Nanobody changes at a helical site on a phage protein

A tyrosine, offering both an aromatic face and a hydrogen-bonding hydroxyl, stands out among the polar side chains of this helical site. The target is a phage protein, possibly a single domain of it, and the binder is a 119-residue nanobody.

Target sequence: MNDVLEQRLAAKKRDLENQQEYFRIDMKNIEQSNYEDNAINALLYMKKLKTEIAELELVMQLKNTNEL

Starting nanobody: QVQLVESGGGLVQAGGSLRLSCAASGYTSSIFRMGWYRQAPGKERELVAGIVSSNGSTYYADSVKGRFTISRDNAKNTVYLQMNSLKPEDTAVYYCAAEVDGDDTETYWGQGTQVTVSS

Computed backbone of the complex, before any changes:
Amino acid sequence: MNDVLEQRLAAKKRDLENQQEYFRIDMKNIEQSNYEDNAINALLYMKKLKTEIAELELVMQLKNTNEL
Amino acid sequence: QVQLVESGGGLVQAGGSLRLSCAASGYTSSIFRMGWYRQAPGKERELVAGIVSSNGSTYYADSVKGRFTISRDNAKNTVYLQMNSLKPEDTAVYYCAAEVDGDDTETYWGQGTQVTVSS
Repeated sequence: MNDVLEQRLAAKKRDLENQQEYFRIDMKNIEQSNYEDNAINALLYMKKLKTEIAELELVMQLKNTNEL
Repeated sequence: QVQLVESGGGLVQAGGSLRLSCAASGYTSSIFRMGWYRQAPGKERELVAGIVSSNGSTYYADSVKGRFTISRDNAKNTVYLQMNSLKPEDTAVYYCAAEVDGDDTETYWGQGTQVTVSS
């Protein structure tokens, strides 16, 4: 159970890093017509990932407290 | 659930070309972007190229821009990476990835295909 949660958390953090790289590229190309919408979607996706990461970290913190 | 199968890797001399393919199957309608990443020994996996399903926007790492081209075929379930002017520094395992946005986010990965560029 904890190993599965740790794997999911690591995957989400990696996904967030990947979105940050896509966003960086979006900003370099922002003057092209289709990249403005892409950048907005990247920010929304990063917010969703950050929320998912925070929820996983809270679950792991609560489980660790219960084992004490 | 999405399954990804890469093909097209191999050994090639510097200056040569290879074309990688990635076929997606399963619940492919929710994929919003497909991409290629690579990992060389002792290095972290890095983005190489990506393509957005809805509008076809392309992304390239600075190190491959002008040499590599990502494309998608008419079926929209297969992406390609045309790699031209290959350098020994391009040697890596290349992974296909598909990004899905539903109730939860998910990234699906292929098993990888080896690309080796000899000098």

All structures and outcomes here come from computed predictions of the interface, and none from binding measurements. Residues are numbered sequentially along each chain, not by an antibody scheme. Each mutant is built from and compared with the parent, meaning the best design so far. Every change is in the nanobody.

(1) Asn55→Phe, in CDR2, is predicted to destabilize the complex. The parent's amide hydrogen-bonds to target Asn38, whereas the ring can only rest against target Asn34. Binder Thr58 also loses its backbone hydrogen bond to target Tyr35. The new packing seems poor compensation for these polar links.

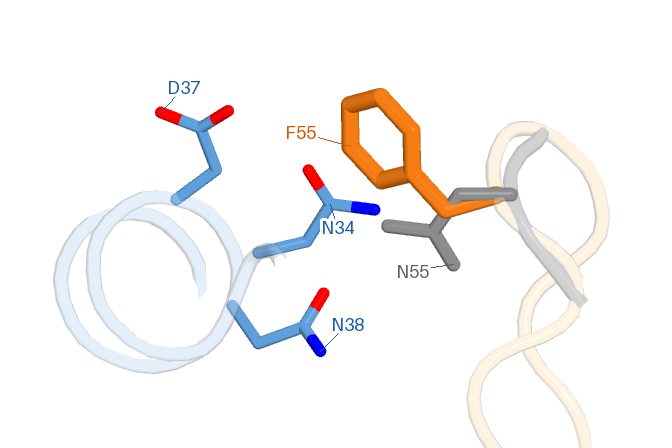
Asn55→Phe beside target Asn34, Asp37 and Asn38, with the old side chain gray, the new one orange and target residues blue. These views use one predicted model apiece and draw its polar contacts as dashes; the text follows the consensus of the predictions, so the two can differ.

(2) Tyr59→Asn in CDR2 and Glu99→Leu in CDR3 together have a strongly negative predicted effect. In the parent, Tyr59 lies against target Tyr22, Ile25, Asp26 and Tyr35 and hydrogen-bonds to Asp26, while Glu99 hydrogen-bonds to target Gln19. Asparagine lacks the ring's broad surface, and leucine has no polar tip. No reliable pose emerges, and either change could be responsible.

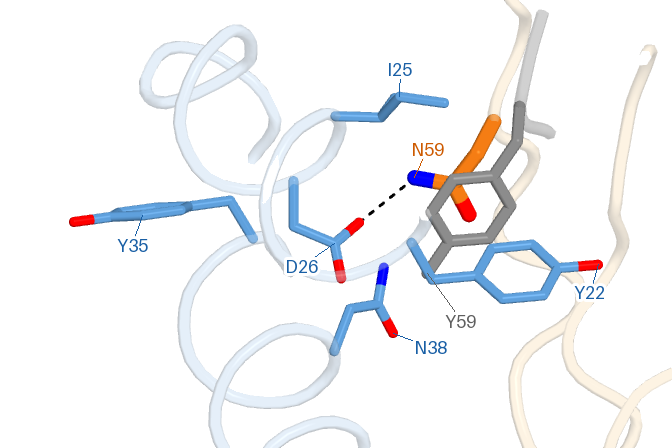
Tyr59→Asn among target Tyr22, Ile25, Asp26, Tyr35 and Asn38.

(3) For Ser57→Leu, in CDR2, the predicted effect is negative. Serine hydrogen-bonds to target Asn34 and Asn38 and touches Tyr35; leucine touches the same residues without bonding. Binder Tyr59 gains a hydrogen bond to target Asn38, but binder Asn55 loses its own, and the backbone bond between binder Val100 and target Tyr45 disappears. These target amides appear to prefer a small polar partner.

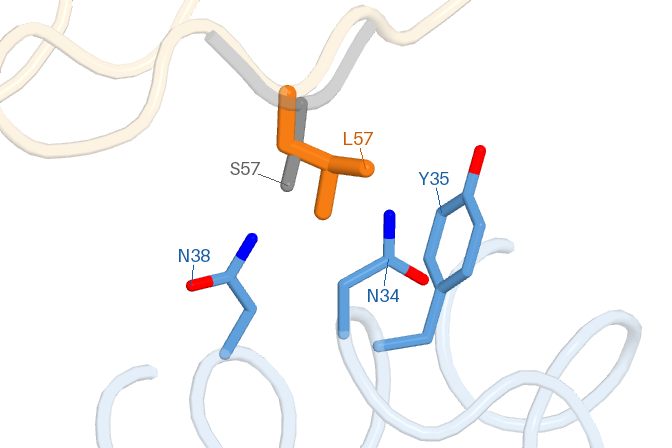
Ser57→Leu with target Asn34, Tyr35 and Asn38.

(4) Arg33→Lys in CDR1, combined with Tyr59→Pro, is predicted to destabilize the complex severely. Arg33 hydrogen-bonds to target Gln19 and leans on Tyr22. Lysine keeps the charge but not the flat guanidinium group, while proline removes the ring at 59 and constrains the backbone. The mutant has no trustworthy pose, and the pair's effects cannot be separated.

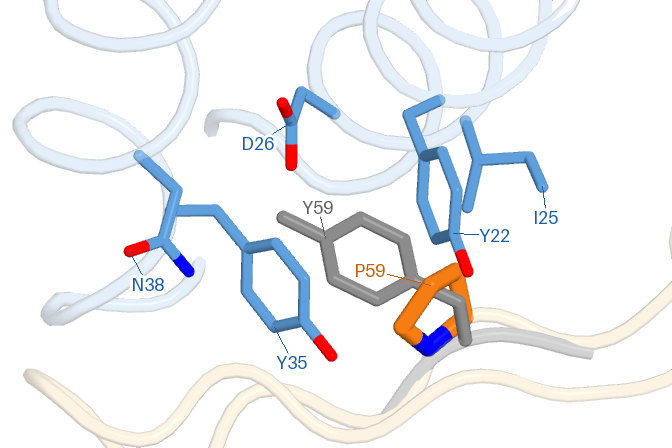
Tyr59→Pro overlaid on the parent's pose, near target Tyr22, Ile25, Asp26 and Tyr35.

(5) Asp104→Gly with Thr107→Pro, both in CDR3, has a large negative predicted effect. Glycine should relieve the repulsion between Asp104 and target Glu52, but proline gives up the hydrogen bond from Thr107 to target Asp15. Both also alter backbone freedom, so the loop may change shape, though no dependable pose is available to check.

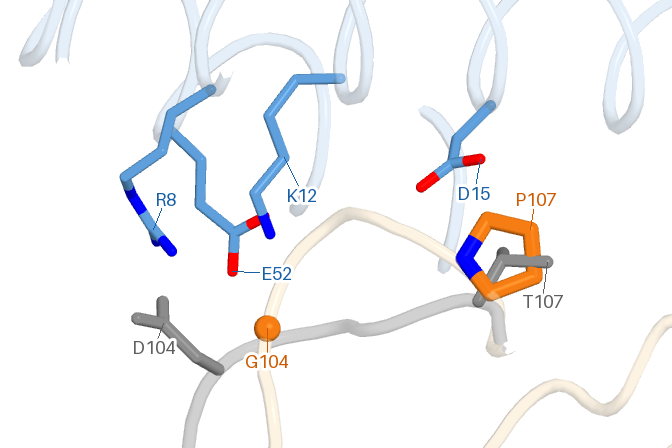
Asp104→Gly and Thr107→Pro on the parent's pose, with target Arg8, Lys12, Asp15 and Glu52.

(6) Pairing Arg33→Met with Thr58→Tyr in CDR2 is predicted to destabilize the complex greatly. Methionine is long but cannot reproduce arginine's hydrogen bond to target Gln19. Thr58 bonds to target Tyr35 through the backbone, which a bulky replacement might displace. The placement becomes uncertain, and neither change can be singled out.

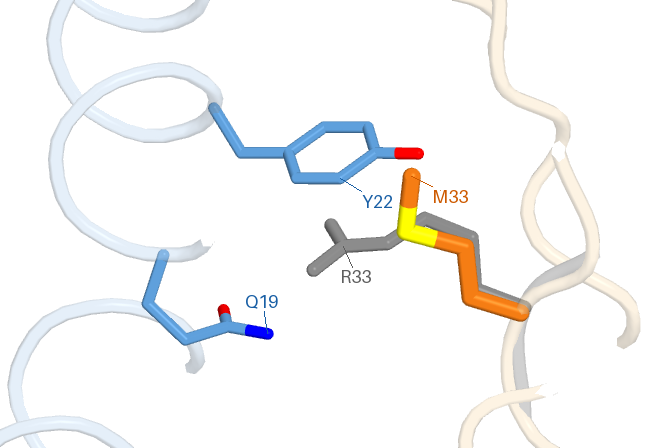
Arg33→Met superimposed on the parent's pose, beside target Gln19 and Tyr22.

(7) Tyr59→Glu alone has a strongly negative predicted effect. The change removes the ring from the patch around target Tyr22, Ile25 and Tyr35, and puts a negative charge where a hydroxyl bonded to target Asp26. No credible pose results, plausibly from lost packing and repulsion together.

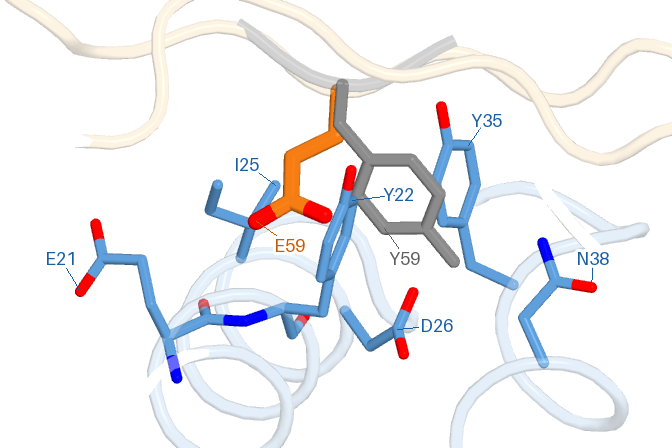
Tyr59→Glu set into the parent's pose, near target Glu21, Tyr22, Ile25, Asp26 and Tyr35.

(8) Tyr59→Asp is predicted to destabilize the complex severely. Aspartate brings the same charge toward target Asp26 with even less surface, and again no pose is reliable. Since the neutral replacements came with other changes, charge cannot be disentangled from loss of the ring.

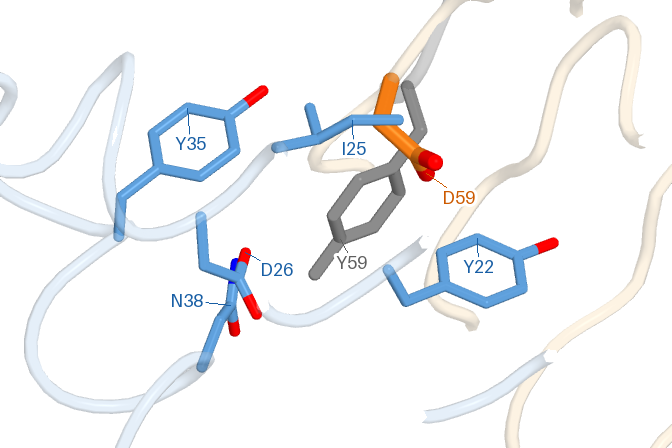
Tyr59→Asp on the parent's pose, with target Tyr22, Ile25, Asp26 and Tyr35.

(9) With Asn55→Tyr and the CDR3 change Asp103→Ser, the predicted effect is negative. Tyr55 drops the hydrogen bond to target Asn38 and only grazes target Asn34 and Asp37. Ser103 loses the backbone bond to target Lys48, although binder Asp104 gains a salt bridge to target Lys12. As in mutant 1, binder Thr58 lets go of target Tyr35, suggesting that a ring at 55 disturbs CDR2, though Ser103 may contribute.

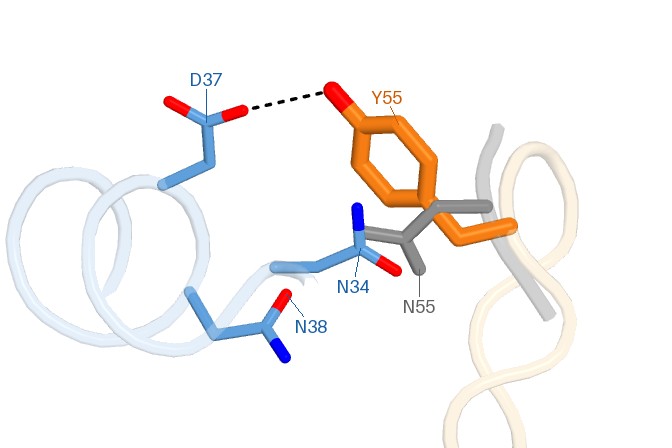
Asn55→Tyr next to target Asn34, Asp37 and Asn38.

(10) Arg33→Ile by itself is predicted to destabilize the complex greatly. Branched and nonpolar, isoleucine can neither bond to target Gln19 nor lay a flat cation against Tyr22, and the nanobody finds no convincing placement. With mutants 4 and 6, this suggests that arginine's reach and polar head matter.

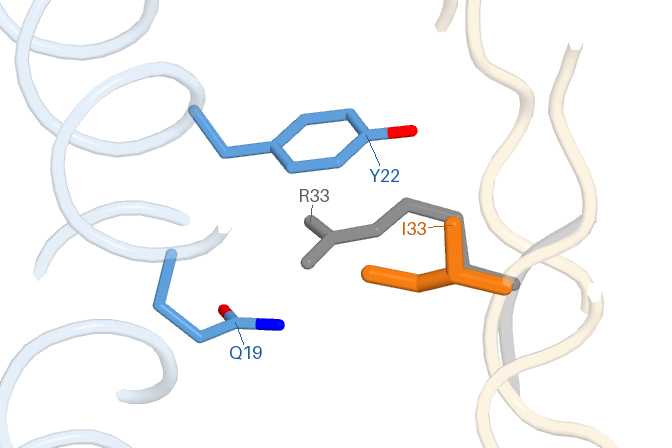
Arg33→Ile overlaid on the parent's pose, with target Gln19 and Tyr22.

(11) For Glu99→Thr, the predicted effect is large and negative. Threonine can hydrogen-bond, but is probably too short to reach target Gln19 as glutamate does. Without a dependable pose, that explanation remains tentative.

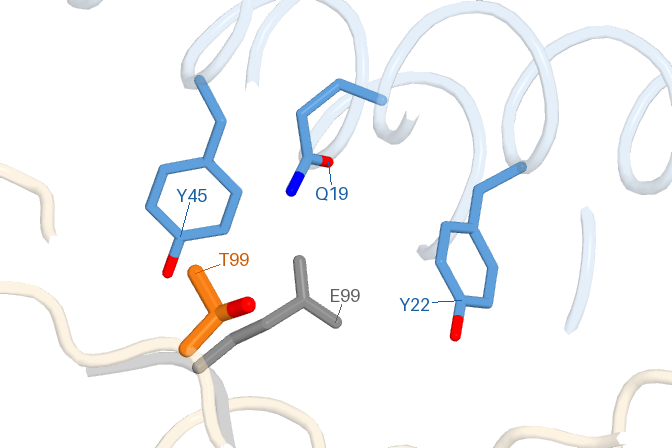
Glu99→Thr near target Gln19, Tyr22 and Tyr45.

(12) Ser54→Asn, in CDR2, is predicted to stabilize the complex. Neither side chain makes a persistent contact with the target, so the contacts do not explain the gain; an influence on loop shape is only a guess. This mutant becomes the parent, and Asn54 is carried forward.

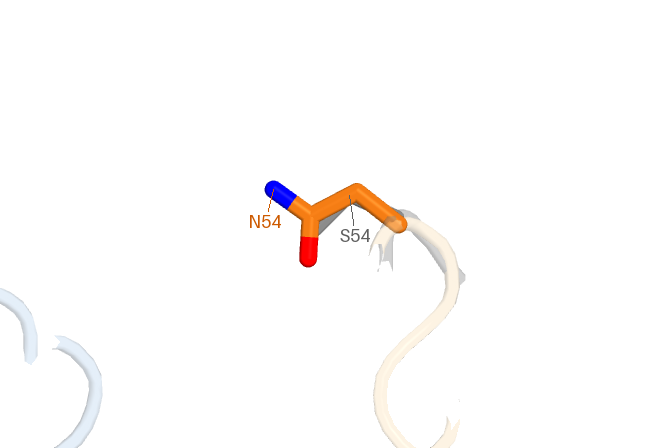
Ser54→Asn, with no target residue near enough to be drawn.

(13) Gly35→Trp in CDR1 and Asp104→Arg together have a strongly negative predicted effect. Binder Gly35 just brushes target Tyr22, and there may be no room for tryptophan. Arginine could pair with target Glu52, which repels Asp104, but target Lys48 is also nearby. No reliable pose remains to show which change is at fault.

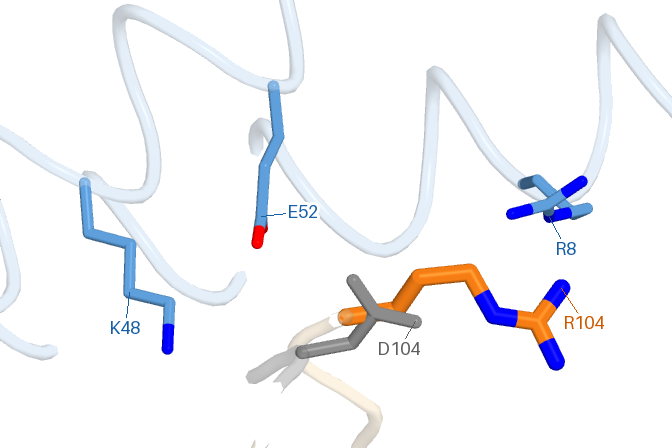
Asp104→Arg with target Arg8, Lys48 and Glu52.

(14) Val100→Leu, in CDR3, is predicted to destabilize the complex. Valine's backbone hydrogen-bonds to target Tyr45, whereas leucine holds no lasting contact. Binder Asp101 loses its packing on target Tyr45 and its salt bridge to Lys48, and binder Thr105 loses its backbone bond to target Glu52. Framework Tyr37 and Leu47 gain contacts with target Tyr22 and Glu21, respectively, but apparently these do not offset a shifted CDR3.

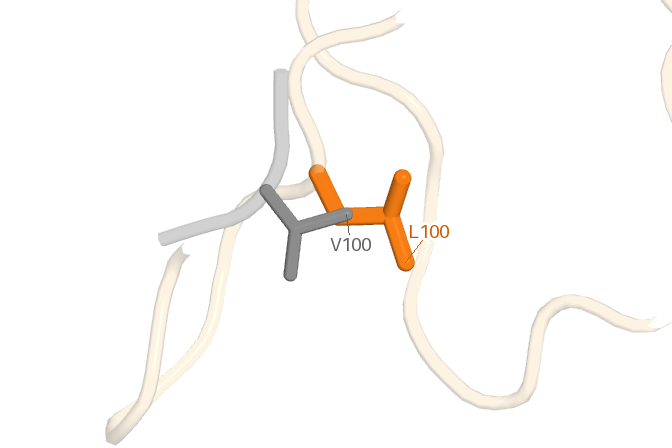
Val100→Leu, with no target residue within drawing distance.

(15) Val100→Phe plus Glu106→Ala, both in CDR3, is predicted to destabilize the complex severely. Phe100 keeps the backbone bond to target Tyr45, but Ala106 forfeits a salt bridge to target Arg8 and scarcely reaches Asp15 and Tyr45. Binder Phe32 gains packing on target Asn41, and binder Asp104 pairs with target Lys12. Meanwhile, binder Ser57, Thr58 and Tyr59 all release target Tyr35, hinting that the pair shifts the whole nanobody.

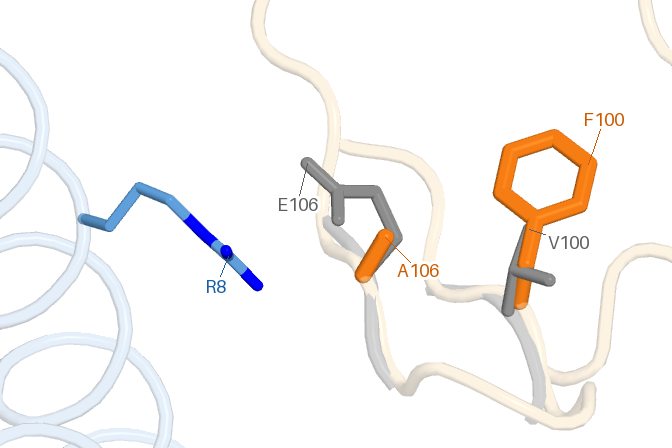
Glu106→Ala and Val100→Phe, with target Arg8.

(16) Glu99→Asn has a negative predicted effect. The shorter amide loses the hydrogen bond to target Gln19 and only skims Tyr22 and Tyr45, while binder Ser57 and Tyr59 stop packing against target Tyr35. Like threonine, asparagine is polar, so glutamate's length or charge seems to be what is missing.

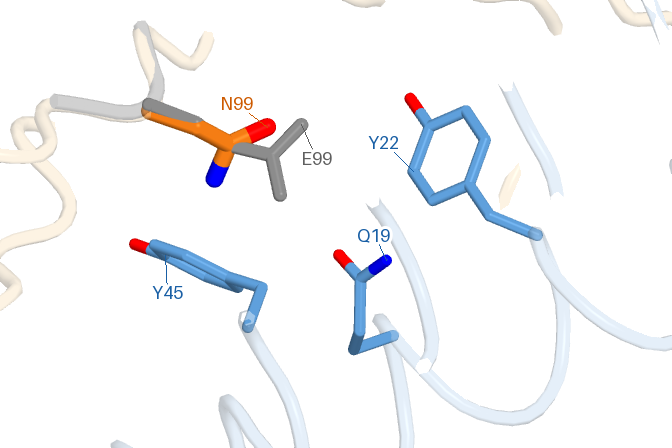
Glu99→Asn beside target Gln19, Tyr22 and Tyr45.

(17) Phe32→Tyr in CDR1 with Thr105→Pro in CDR3 is predicted to stabilize the complex. Position 32 trades packing on target Tyr45 for a hydrogen bond to target Asn38. Pro105 still rests on target Tyr45 and Lys48, but gives up threonine's bonds to Lys12 and Glu52 and its packing on Leu49 and Glu52. Binder Val100 and Asp101 also lose their hold on target Tyr45 and Lys48. In the framework, Tyr37 gains a hydrogen bond to target Tyr22, Leu47 packs against target Glu21, and Trp109 meets target Arg14. Mutant 14 shared several of these shifts with the opposite outcome, so contacts alone are an incomplete explanation. The new hydroxyl or a stiffer loop may help, but neither is tested separately. Both changes are kept.

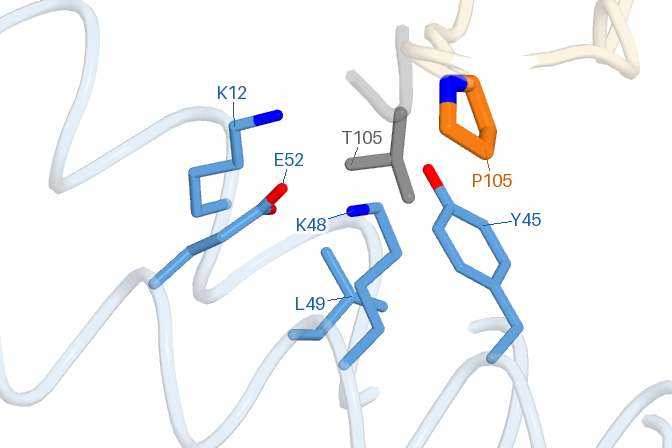
Thr105→Pro with target Lys12, Tyr45, Lys48, Leu49 and Glu52.

Mutant 17 is the best design overall, carrying Phe32→Tyr, Ser54→Asn and Thr105→Pro. Its predicted complex is far more favorable than the starting one, although the modelled interface is only moderately confident.

Final nanobody: QVQLVESGGGLVQAGGSLRLSCAASGYTSSIYRMGWYRQAPGKERELVAGIVSNNGSTYYADSVKGRFTISRDNAKNTVYLQMNSLKPEDTAVYYCAAEVDGDDPETYWGQGTQVTVSS

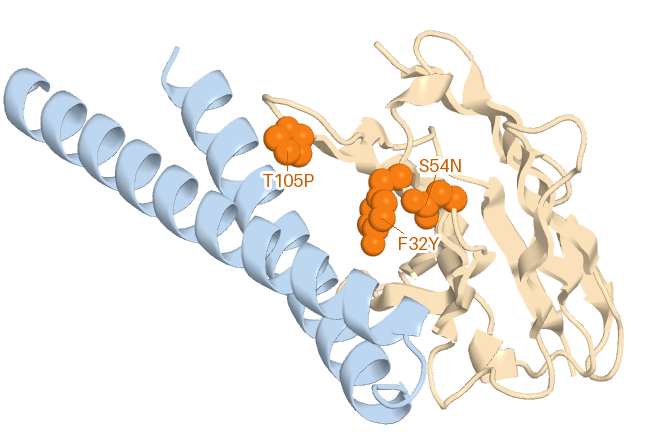
The final complex, with the target pale blue, the nanobody pale orange and side chains that differ from the start as orange spheres.

For this target, the predictions favor a core of binder Tyr59, Arg33 and Glu99. Position 59 calls for an aromatic ring against target Tyr22, Ile25 and Tyr35, with a hydroxyl for Asp26. Positions 33 and 99 call for long, charged side chains that reach target Gln19. Around target Asn34 and Asn38, small polar residues such as binder Asn55 and Ser57 fare best. Binder Tyr32 and Pro105 are favored as a pair, and Asn54 for reasons that remain unclear. The predictions argue against acids at 59, shorter side chains at 33 or 99, rings at 55, leucine at 57 and extra bulk at 100.